# Side-chain swaps in a minibinder for a Mucorales cullin neddylation domain

A surface that mixes exposed hydrocarbon with arginine and lysine poses a double problem: a binder must cover the greasy parts without stranding the charges beside them. Such a site, largely helical, lay on a cullin neddylation domain-containing protein from Mucorales, perhaps represented here by a single domain. All structures and binding outcomes below were computed, and none was measured.

Target sequence: MYNHDFESADAHIWMNTEKLNEAIENNAAIDSTVLISRDQQVDAAIVRILKAKQSLSHGALLGEVTRQIRFPLTAPEVKQRIELLIEKEYIERTEDDGYRYT

Starting 88-residue binder: SLFIQELKAQVAELKELIRRLLGSQEGLDTVLRYLDEGDPQGADEFFAKNSGLSEATAARIVDALNAAPNVLEFEIDAEKRAARKANQ

Structure prediction before any mutation:
Amino acid sequence: MYNHDFESADAHIWMNTEKLNEAIENNAAIDSTVLISRDQQVDAAIVRILKAKQSLSHGALLGEVTRQIRFPLTAPEVKQRIELLIEKEYIERTEDDGYRYT
Amino acid sequence: SLFIQELKAQVAELKELIRRLLGSQEGLDTVLRYLDEGDPQGADEFFAKNSGLSEATAARIVDALNAAPNVLEFEIDAEKRAARKANQ
């Protein structure tokens, strides 16, 4: 029974399978891979993590990136992105084998 | 730039889709809080449970929302850095 004889300050919206399928099919934004490469996603994650945490050790940064990035990503690949971001001066090395946002 | 404007539109569409599927702004805010805390698995589980979507479909939507705002923020920062350098 999708409809009820209840009144509410907020309208209840009963979703059915047809409406849900239409919303999914009509929303091209669901597939973000069309506009965003994996390297861009890794770079953005590294910078955002370091902005939020100020600085992190290499192990801690790798752990956070791996937790947030859901496609296959190896430690050497993360290290390569880190080194490129250092070269571009988005982040810098700390004295304790870590990194911080510049 | 056109890329930043396209990403902004994508983020807005994703937020509105999630809000409609959850039936409330409070539901969307919960998803966003999980993502801000760096917990996309928590966002997936909450969204799937409260939308009726399969875990796979919920994860696709969450992945898009997790990726696009981060890249948008990065690109805005890159433009600011380039503008400062051009003004020196």

Each design was made from, and compared with, the best binder so far, called the template. Swapped residues always belong to the binder.

## Glu9 and Ala71

The first design had glutamate in place of Ala9, which had no steady target contact, and alanine in place of Val71, which lay against target Ile36, Gln40 and Gln41. The pair was predicted to be tolerated, with no gain, and the template stood. Glu9 stayed clear of the target and Ala71 kept only Ile36, suggesting that valine's extra reach was dispensable here.

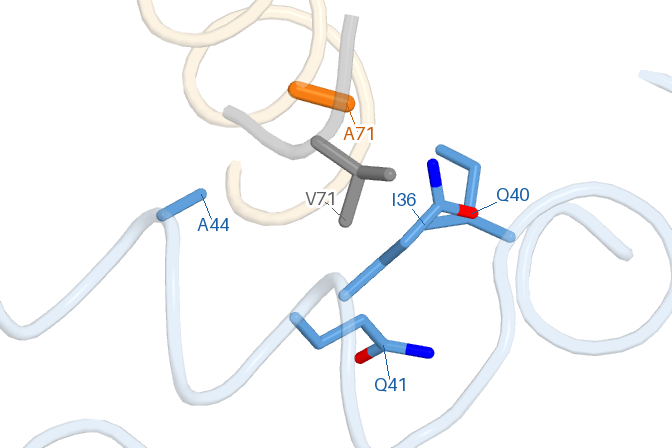
Alanine in place of Val71 near target Ile36, Gln40, Gln41 and Ala44, with the old side chain gray, the new one orange and target residues blue. Each close-up shows one of several predicted models, with close polar atoms joined by dashes; some don't hold up in repeat predictions, and the text doesn't count them.

## His44 and Ser74

Histidine came in place of Asp44, a salt-bridge partner of target Arg70, and serine in place of Phe74, which nestled among target Asp43, Ala44, Val47, Leu85 and Tyr90. The predicted damage was severe, and both were dropped. No reliable binding arrangement emerged. Losing either the charge pair or the large nonpolar ring could have been responsible.

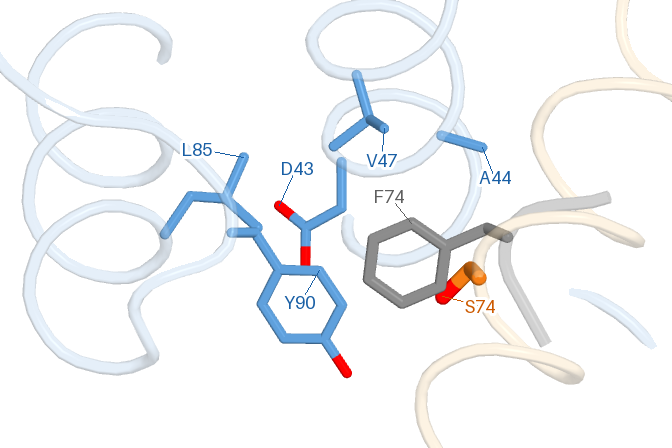
Serine in place of Phe74, laid onto the earlier pose, with target Asp43, Ala44, Val47, Leu85 and Tyr90.

## Asp70

This design carried aspartate in place of Asn70, which hydrogen-bonded to and rested against target Arg48. The swap was predicted to be highly advantageous and gave a new template. Asp70 formed a salt bridge with Arg48, while the binder shifted and its Asp36 lost a bridge to that arginine. Aspartate is nearly asparagine's shape, so the added charge probably explained the gain.

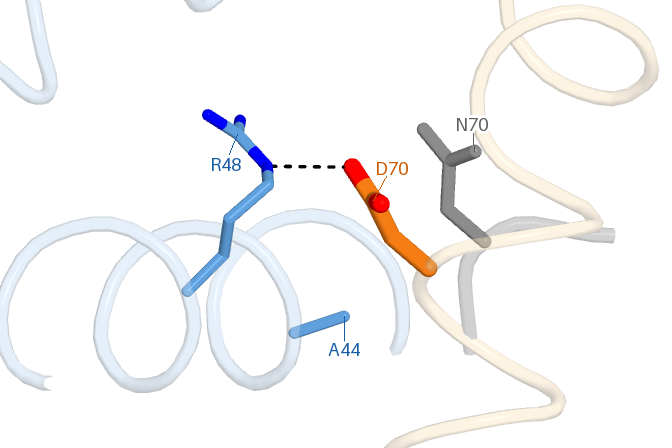
Aspartate in place of Asn70 beside target Ala44 and Arg48, with the old binder laid onto the new pose.

## Tyr3

Tyrosine was tried in place of Phe3, which had no persistent target contact in this template. Prediction rated it neutral, and it was not kept. Tyr3 only grazed target Gln40, apparently too lightly to matter.

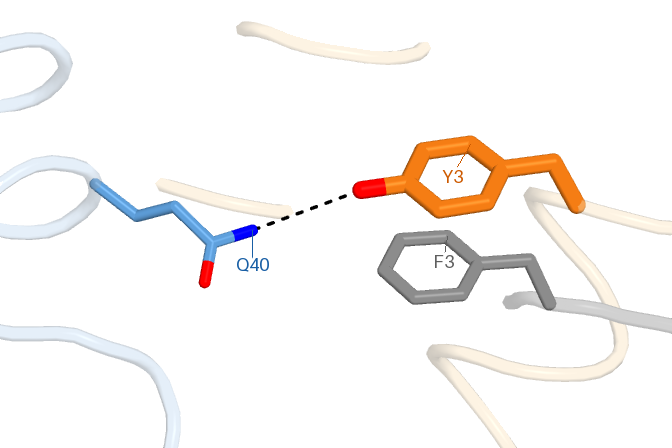
Tyrosine in place of Phe3 near target Gln40.

## Tyr3, Ala10, Val20 and Leu68

Here tyrosine stood in place of Phe3, alanine in place of Gln10, valine in place of Arg20 and leucine in place of Ala68. Of the old residues, only Ala68 touched the target, lightly, at Ile36. The combination was predicted to be advantageous and became the template.

In a shifted pose, Tyr3 leaned on target Leu35 and hydrogen-bonded to its backbone and to Gln40. Leu68 covered target Ser32 and Ile36, while Ala10 and Val20 made only glancing contacts. Better coverage around Leu35 and Ile36 may have helped, but tyrosine alone had been neutral, and no single swap could be credited.

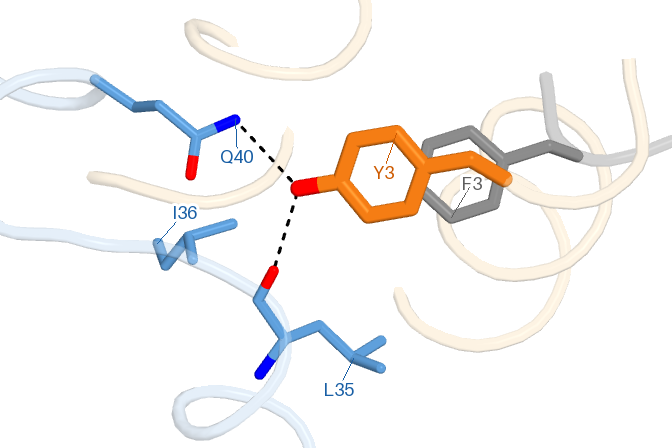
Tyrosine in place of Phe3 with target Leu35, Ile36 and Gln40, the old binder laid onto the new pose.

## Met74

Methionine went in place of Phe74, the ring seated among target Asp43, Ala44, Val47, Leu85 and Tyr90. This lone swap was predicted to be very damaging and was discarded. Met74 missed Ala44 and Leu85, the binder moved, and its Tyr3 and Leu7 left target Leu35. A flexible nonpolar chain seemed unable to fill the pocket as the flat ring had.

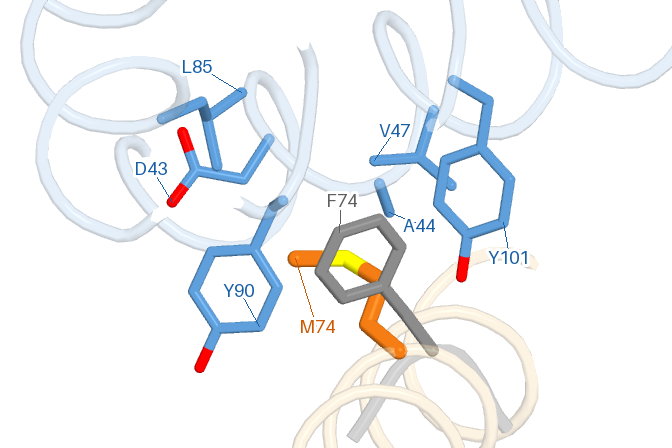
Methionine in place of Phe74 with target Asp43, Ala44, Val47, Leu85, Tyr90 and Tyr101, the old binder laid onto the new pose.

## Gln6

Glutamine was put in place of Glu6, which skimmed target Leu35. The change was predicted to be tolerated, leaving the template as it was. Gln6 made the same faint contact, so charge appeared unimportant there.

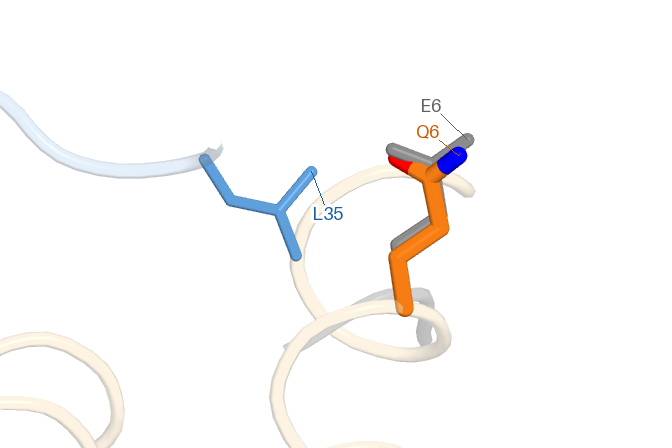
Glutamine in place of Glu6 beside target Leu35.

## Tyr16, Tyr44, Tyr66 and Tyr74

Tyrosine was introduced in place of Glu16, Asp44, Asn66 and Phe74. Glu16 had no steady partner, Asp44 paired with target Arg70, Asn66 hydrogen-bonded to the backbone of target Gln68, and Phe74 filled its pocket. The set was predicted to be damaging and was not adopted.

Tyr16 remained free, Tyr44 brushed Arg70, Tyr66 lay against that arginine, and Tyr74 kept all of phenylalanine's neighbors. The lost salt bridge and hydrogen bond were plausible costs, as was placing a hydroxyl in a mostly nonpolar pocket.

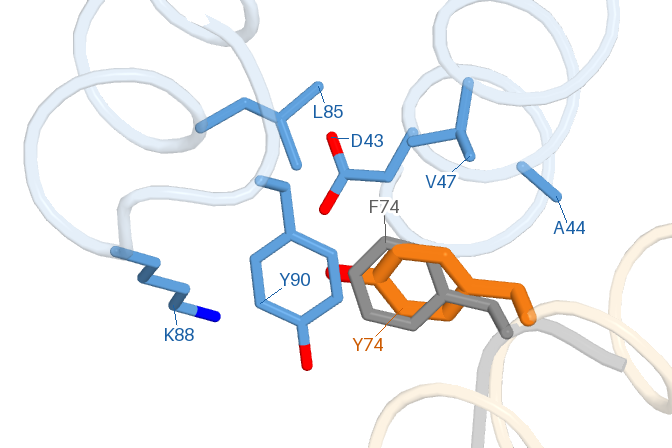
Tyrosine in place of Phe74 among target Asp43, Ala44, Val47, Leu85, Lys88 and Tyr90.

## Gln68 and Met69

This design had glutamine in place of Leu68, which covered target Ser32 and Ile36, and methionine in place of Pro69, which had no lasting contact. Together they were predicted to be advantageous, and both entered the template.

Binder Gln68 kept leucine's contacts and added a hydrogen bond to the backbone of target Ala29. Met69 did not engage the target, but removing a proline may have steadied the binder's fourth helix. The two effects could not be separated.

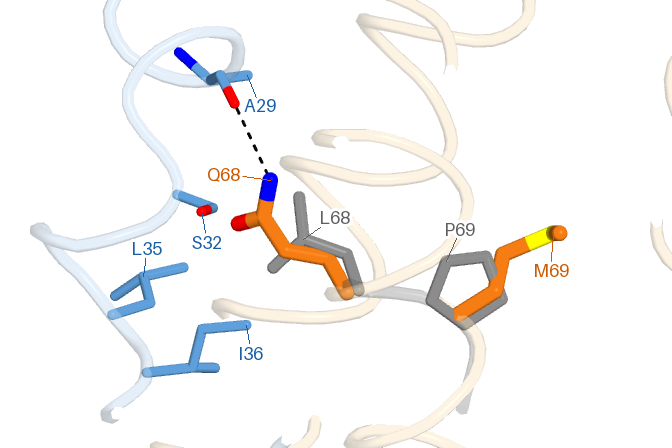
Glutamine in place of Leu68 and methionine in place of Pro69, with target Ala29, Ser32, Leu35 and Ile36.

## Ile60, Val64, Asn70 and Gln74

Isoleucine in place of Arg60 and valine in place of Ala64 altered two residues resting on target Ile30. With them came asparagine in place of Asp70, the partner of target Arg48, and glutamine in place of the pocket-filling Phe74. Heavy damage was predicted, and the template was retained.

Ile60 and Val64 both left Ile30, Asn70 offered Arg48 only a hydrogen bond, and Gln74 lost target Asp43 and Leu85. The earlier single swaps at positions 70 and 74 made those two changes the likeliest causes.

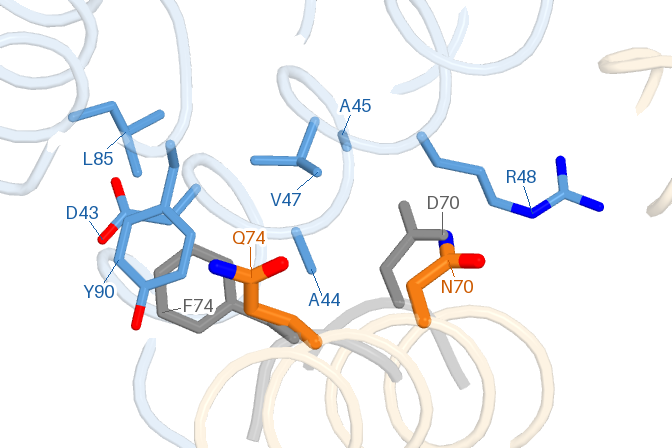
Glutamine in place of Phe74 and asparagine in place of Asp70, with target Asp43, Ala44, Ala45, Val47, Arg48, Leu85 and Tyr90.

## Leu6, Val14, Lys35 and Asn63

The swaps were leucine in place of Glu6, valine in place of Leu14, lysine in place of binder Leu35 and asparagine in place of Asp63. On the target, Glu6 had touched Leu35, Leu14 had covered Ala29 and Ile30, binder Leu35 had grazed Arg48, and Asp63 had paired with Arg70. The design was predicted to be damaging and was set aside.

The pose changed, and neither Leu6 nor Val14 held a contact. Lys35 brought positive charge near Arg48, and Asn63 touched Arg70 without a salt bridge. Poorer packing and poorer charge matching may both have contributed.

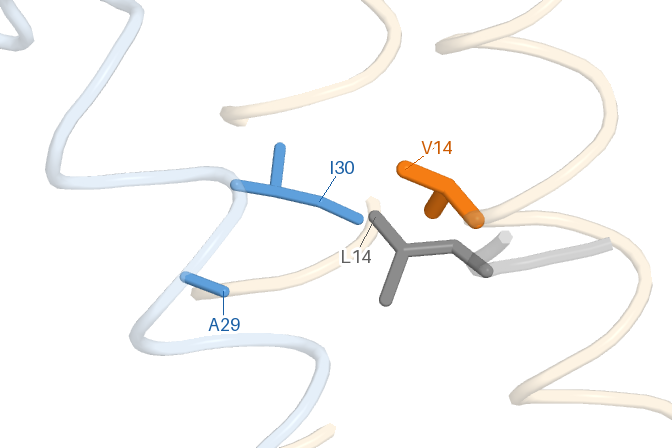
Valine in place of Leu14 near target Ala29 and Ile30.

## Leu10, Thr44, Lys59 and Ala71

Leucine stood in place of Ala10, threonine in place of Asp44, lysine in place of Ala59 and alanine in place of Val71. Ala10 had brushed target Ala29 and Leu35, and Val71 had covered Ile36 and Gln40. Target Arg70 had been held by Asp44's charge and Ala59's backbone. Prediction marked the group as damaging, so none was kept.

Leu10 settled on target Ala29 and Ser32, Ala71 kept only faint contacts, and binder Tyr3 lost its hold. Thr44 hydrogen-bonded to Arg70, while Lys59 set a like charge beside it. Since Ala71 had been tolerated earlier, the less acidic setting of Arg70 was the stronger suspect.

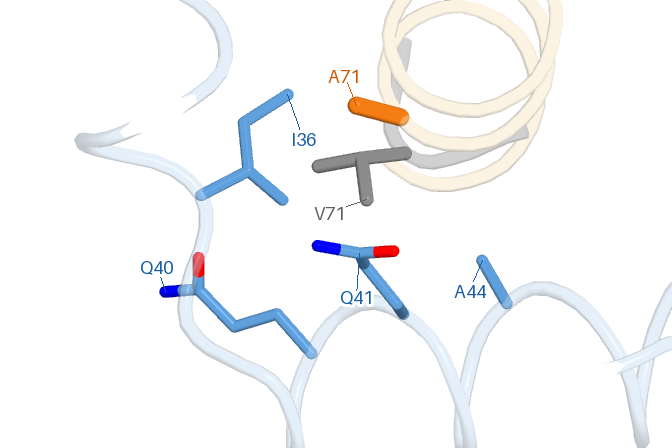
Alanine in place of Val71 with target Ile36, Gln40, Gln41 and Ala44.

## Phe3, Met17, Tyr71 and Met81

This design used phenylalanine in place of Tyr3, tyrosine in place of Val71, and methionine in place of both Leu17 and Arg81. On the target, Tyr3 had engaged Leu35 and Gln40, Leu17 had met Ile30, and Val71 had covered Ile36 and Gln40. Arg81 had rested on Tyr90 and hydrogen-bonded to Thr102 and the Glu89 backbone. The result was predicted to be strongly damaging, and the template stayed.

Phe3 and Met81 kept their packing but lost their hydrogen bonds, and Met17 moved to target Ile24. Tyr71 added contact with target Ala44 and a hydrogen bond to Gln40, yet its bulk may have driven the accompanying shift in pose. The missing polar anchors offered another explanation.

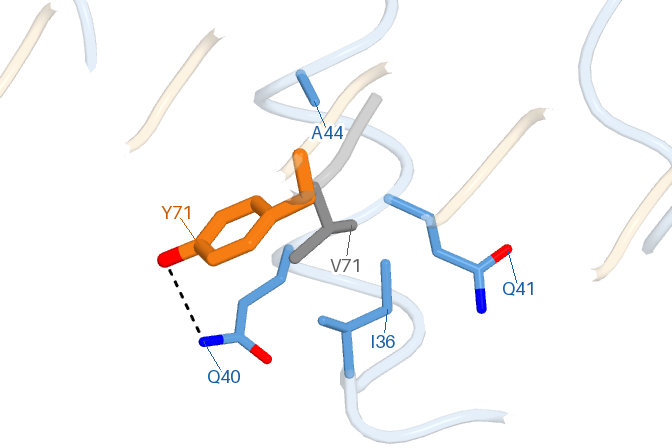
Tyrosine in place of Val71 with target Ile36, Gln40, Gln41 and Ala44.

## Trp3, Phe14, Glu35 and Tyr74

Tryptophan came in place of Tyr3, phenylalanine in place of Leu14, glutamate in place of binder Leu35 and tyrosine in place of Phe74. Tyr3 had bonded to target Leu35 and Gln40, Leu14 had covered Ala29 and Ile30, binder Leu35 had skimmed Arg48, and Phe74 had occupied its pocket. These swaps were predicted to be severely damaging and went no further.

Trp3 lay on target Leu35 and Ile36 without hydrogen bonds, Phe14 moved to Thr33, and Glu35 found no partner. Tyr74 again kept the pocket contacts. Larger rings on the binder's first helix may have forced the altered pose, though no swap was isolated.

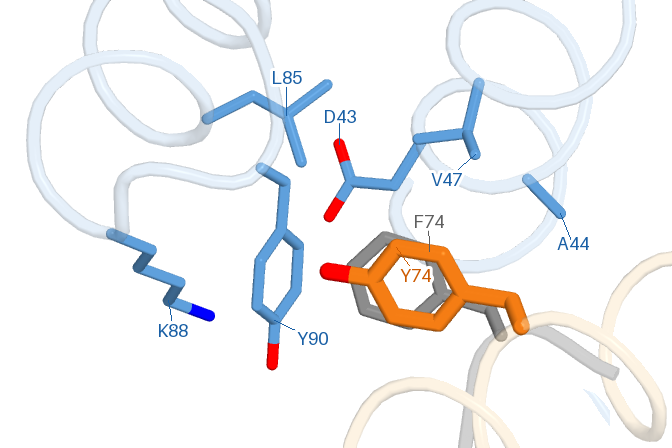
Tyrosine in place of Phe74 with target Asp43, Ala44, Val47, Leu85, Lys88 and Tyr90.

## Gln13

Glutamine was tested in place of Glu13, which lightly touched target Asn27 and Ala29. It was predicted to be tolerated but was not carried forward. The same slight contacts remained, as might be expected at an interface edge.

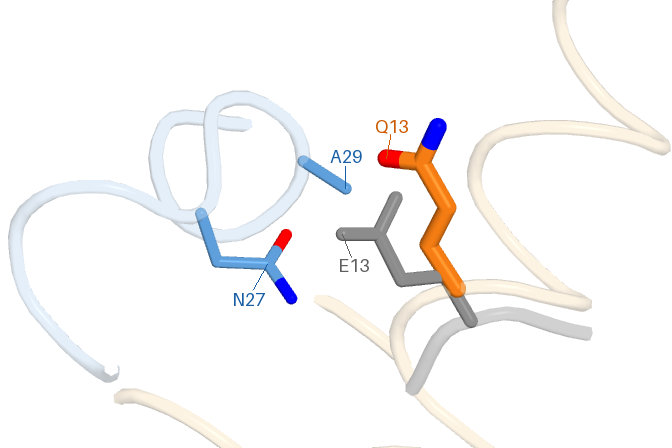
Glutamine in place of Glu13 near target Asn27 and Ala29.

## Asp13

Aspartate was tested in place of Glu13, again at the light contact with target Asn27 and Ala29. The predicted effect was neutral, and the template was unchanged. Asp13 gained a backbone hydrogen bond to Asn27, but this position seemed indifferent to small changes in length or charge.

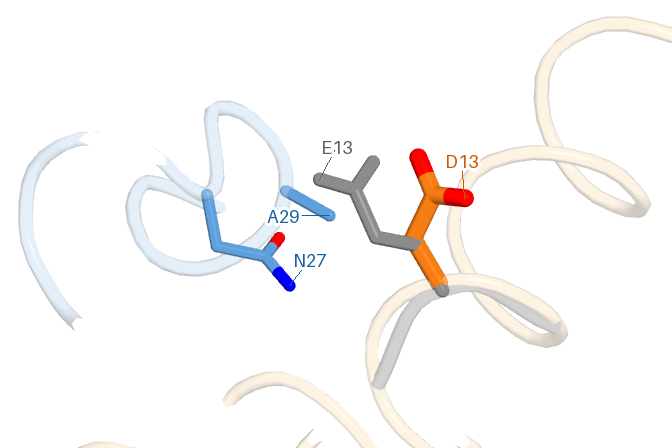
Aspartate in place of Glu13 near target Asn27 and Ala29.

## The final binder and what the site favored

The best design carried Tyr3, Ala10, Val20, Gln68, Met69 and Asp70. It was predicted to be far more advantageous than the starting binder, with a confidently modelled interface.

Final sequence: SLYIQELKAAVAELKELIRVLLGSQEGLDTVLRYLDEGDPQGADEFFAKNSGLSEATAARIVDALNAQMDVLEFEIDAEKRAARKANQ

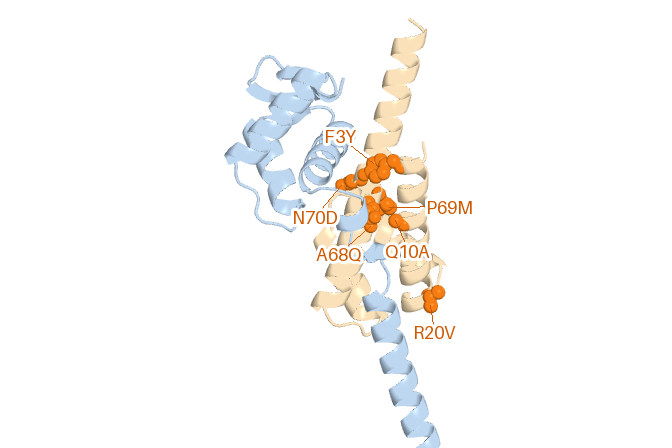
The final complex, with the target pale blue, the binder pale orange and side chains that differ from the start as orange spheres.

The predictions most clearly favored two features of the binder's fourth helix: phenylalanine at position 74, in the pocket lined by target Val47, Leu85 and Tyr90, and aspartate at position 70, opposite target Arg48. Every design that replaced Phe74 fared worse, although only methionine was tested alone.

Evidence from combined swaps also favored binder Asp44 and Asp63 around target Arg70, Arg81 near target Glu89 and Thr102, and leucines at positions 14 and 17 over target Ile30. Binder Tyr3 and Gln68 supplied both packing and hydrogen bonds along the target stretch from Ala29 to Gln40. Binder positions 6 and 13 accepted conservative polar swaps. With the same caution about combined swaps, the predictions argued against lysine near the target's arginines, loss of their acidic partners, and added bulk at binder positions 14 and 71.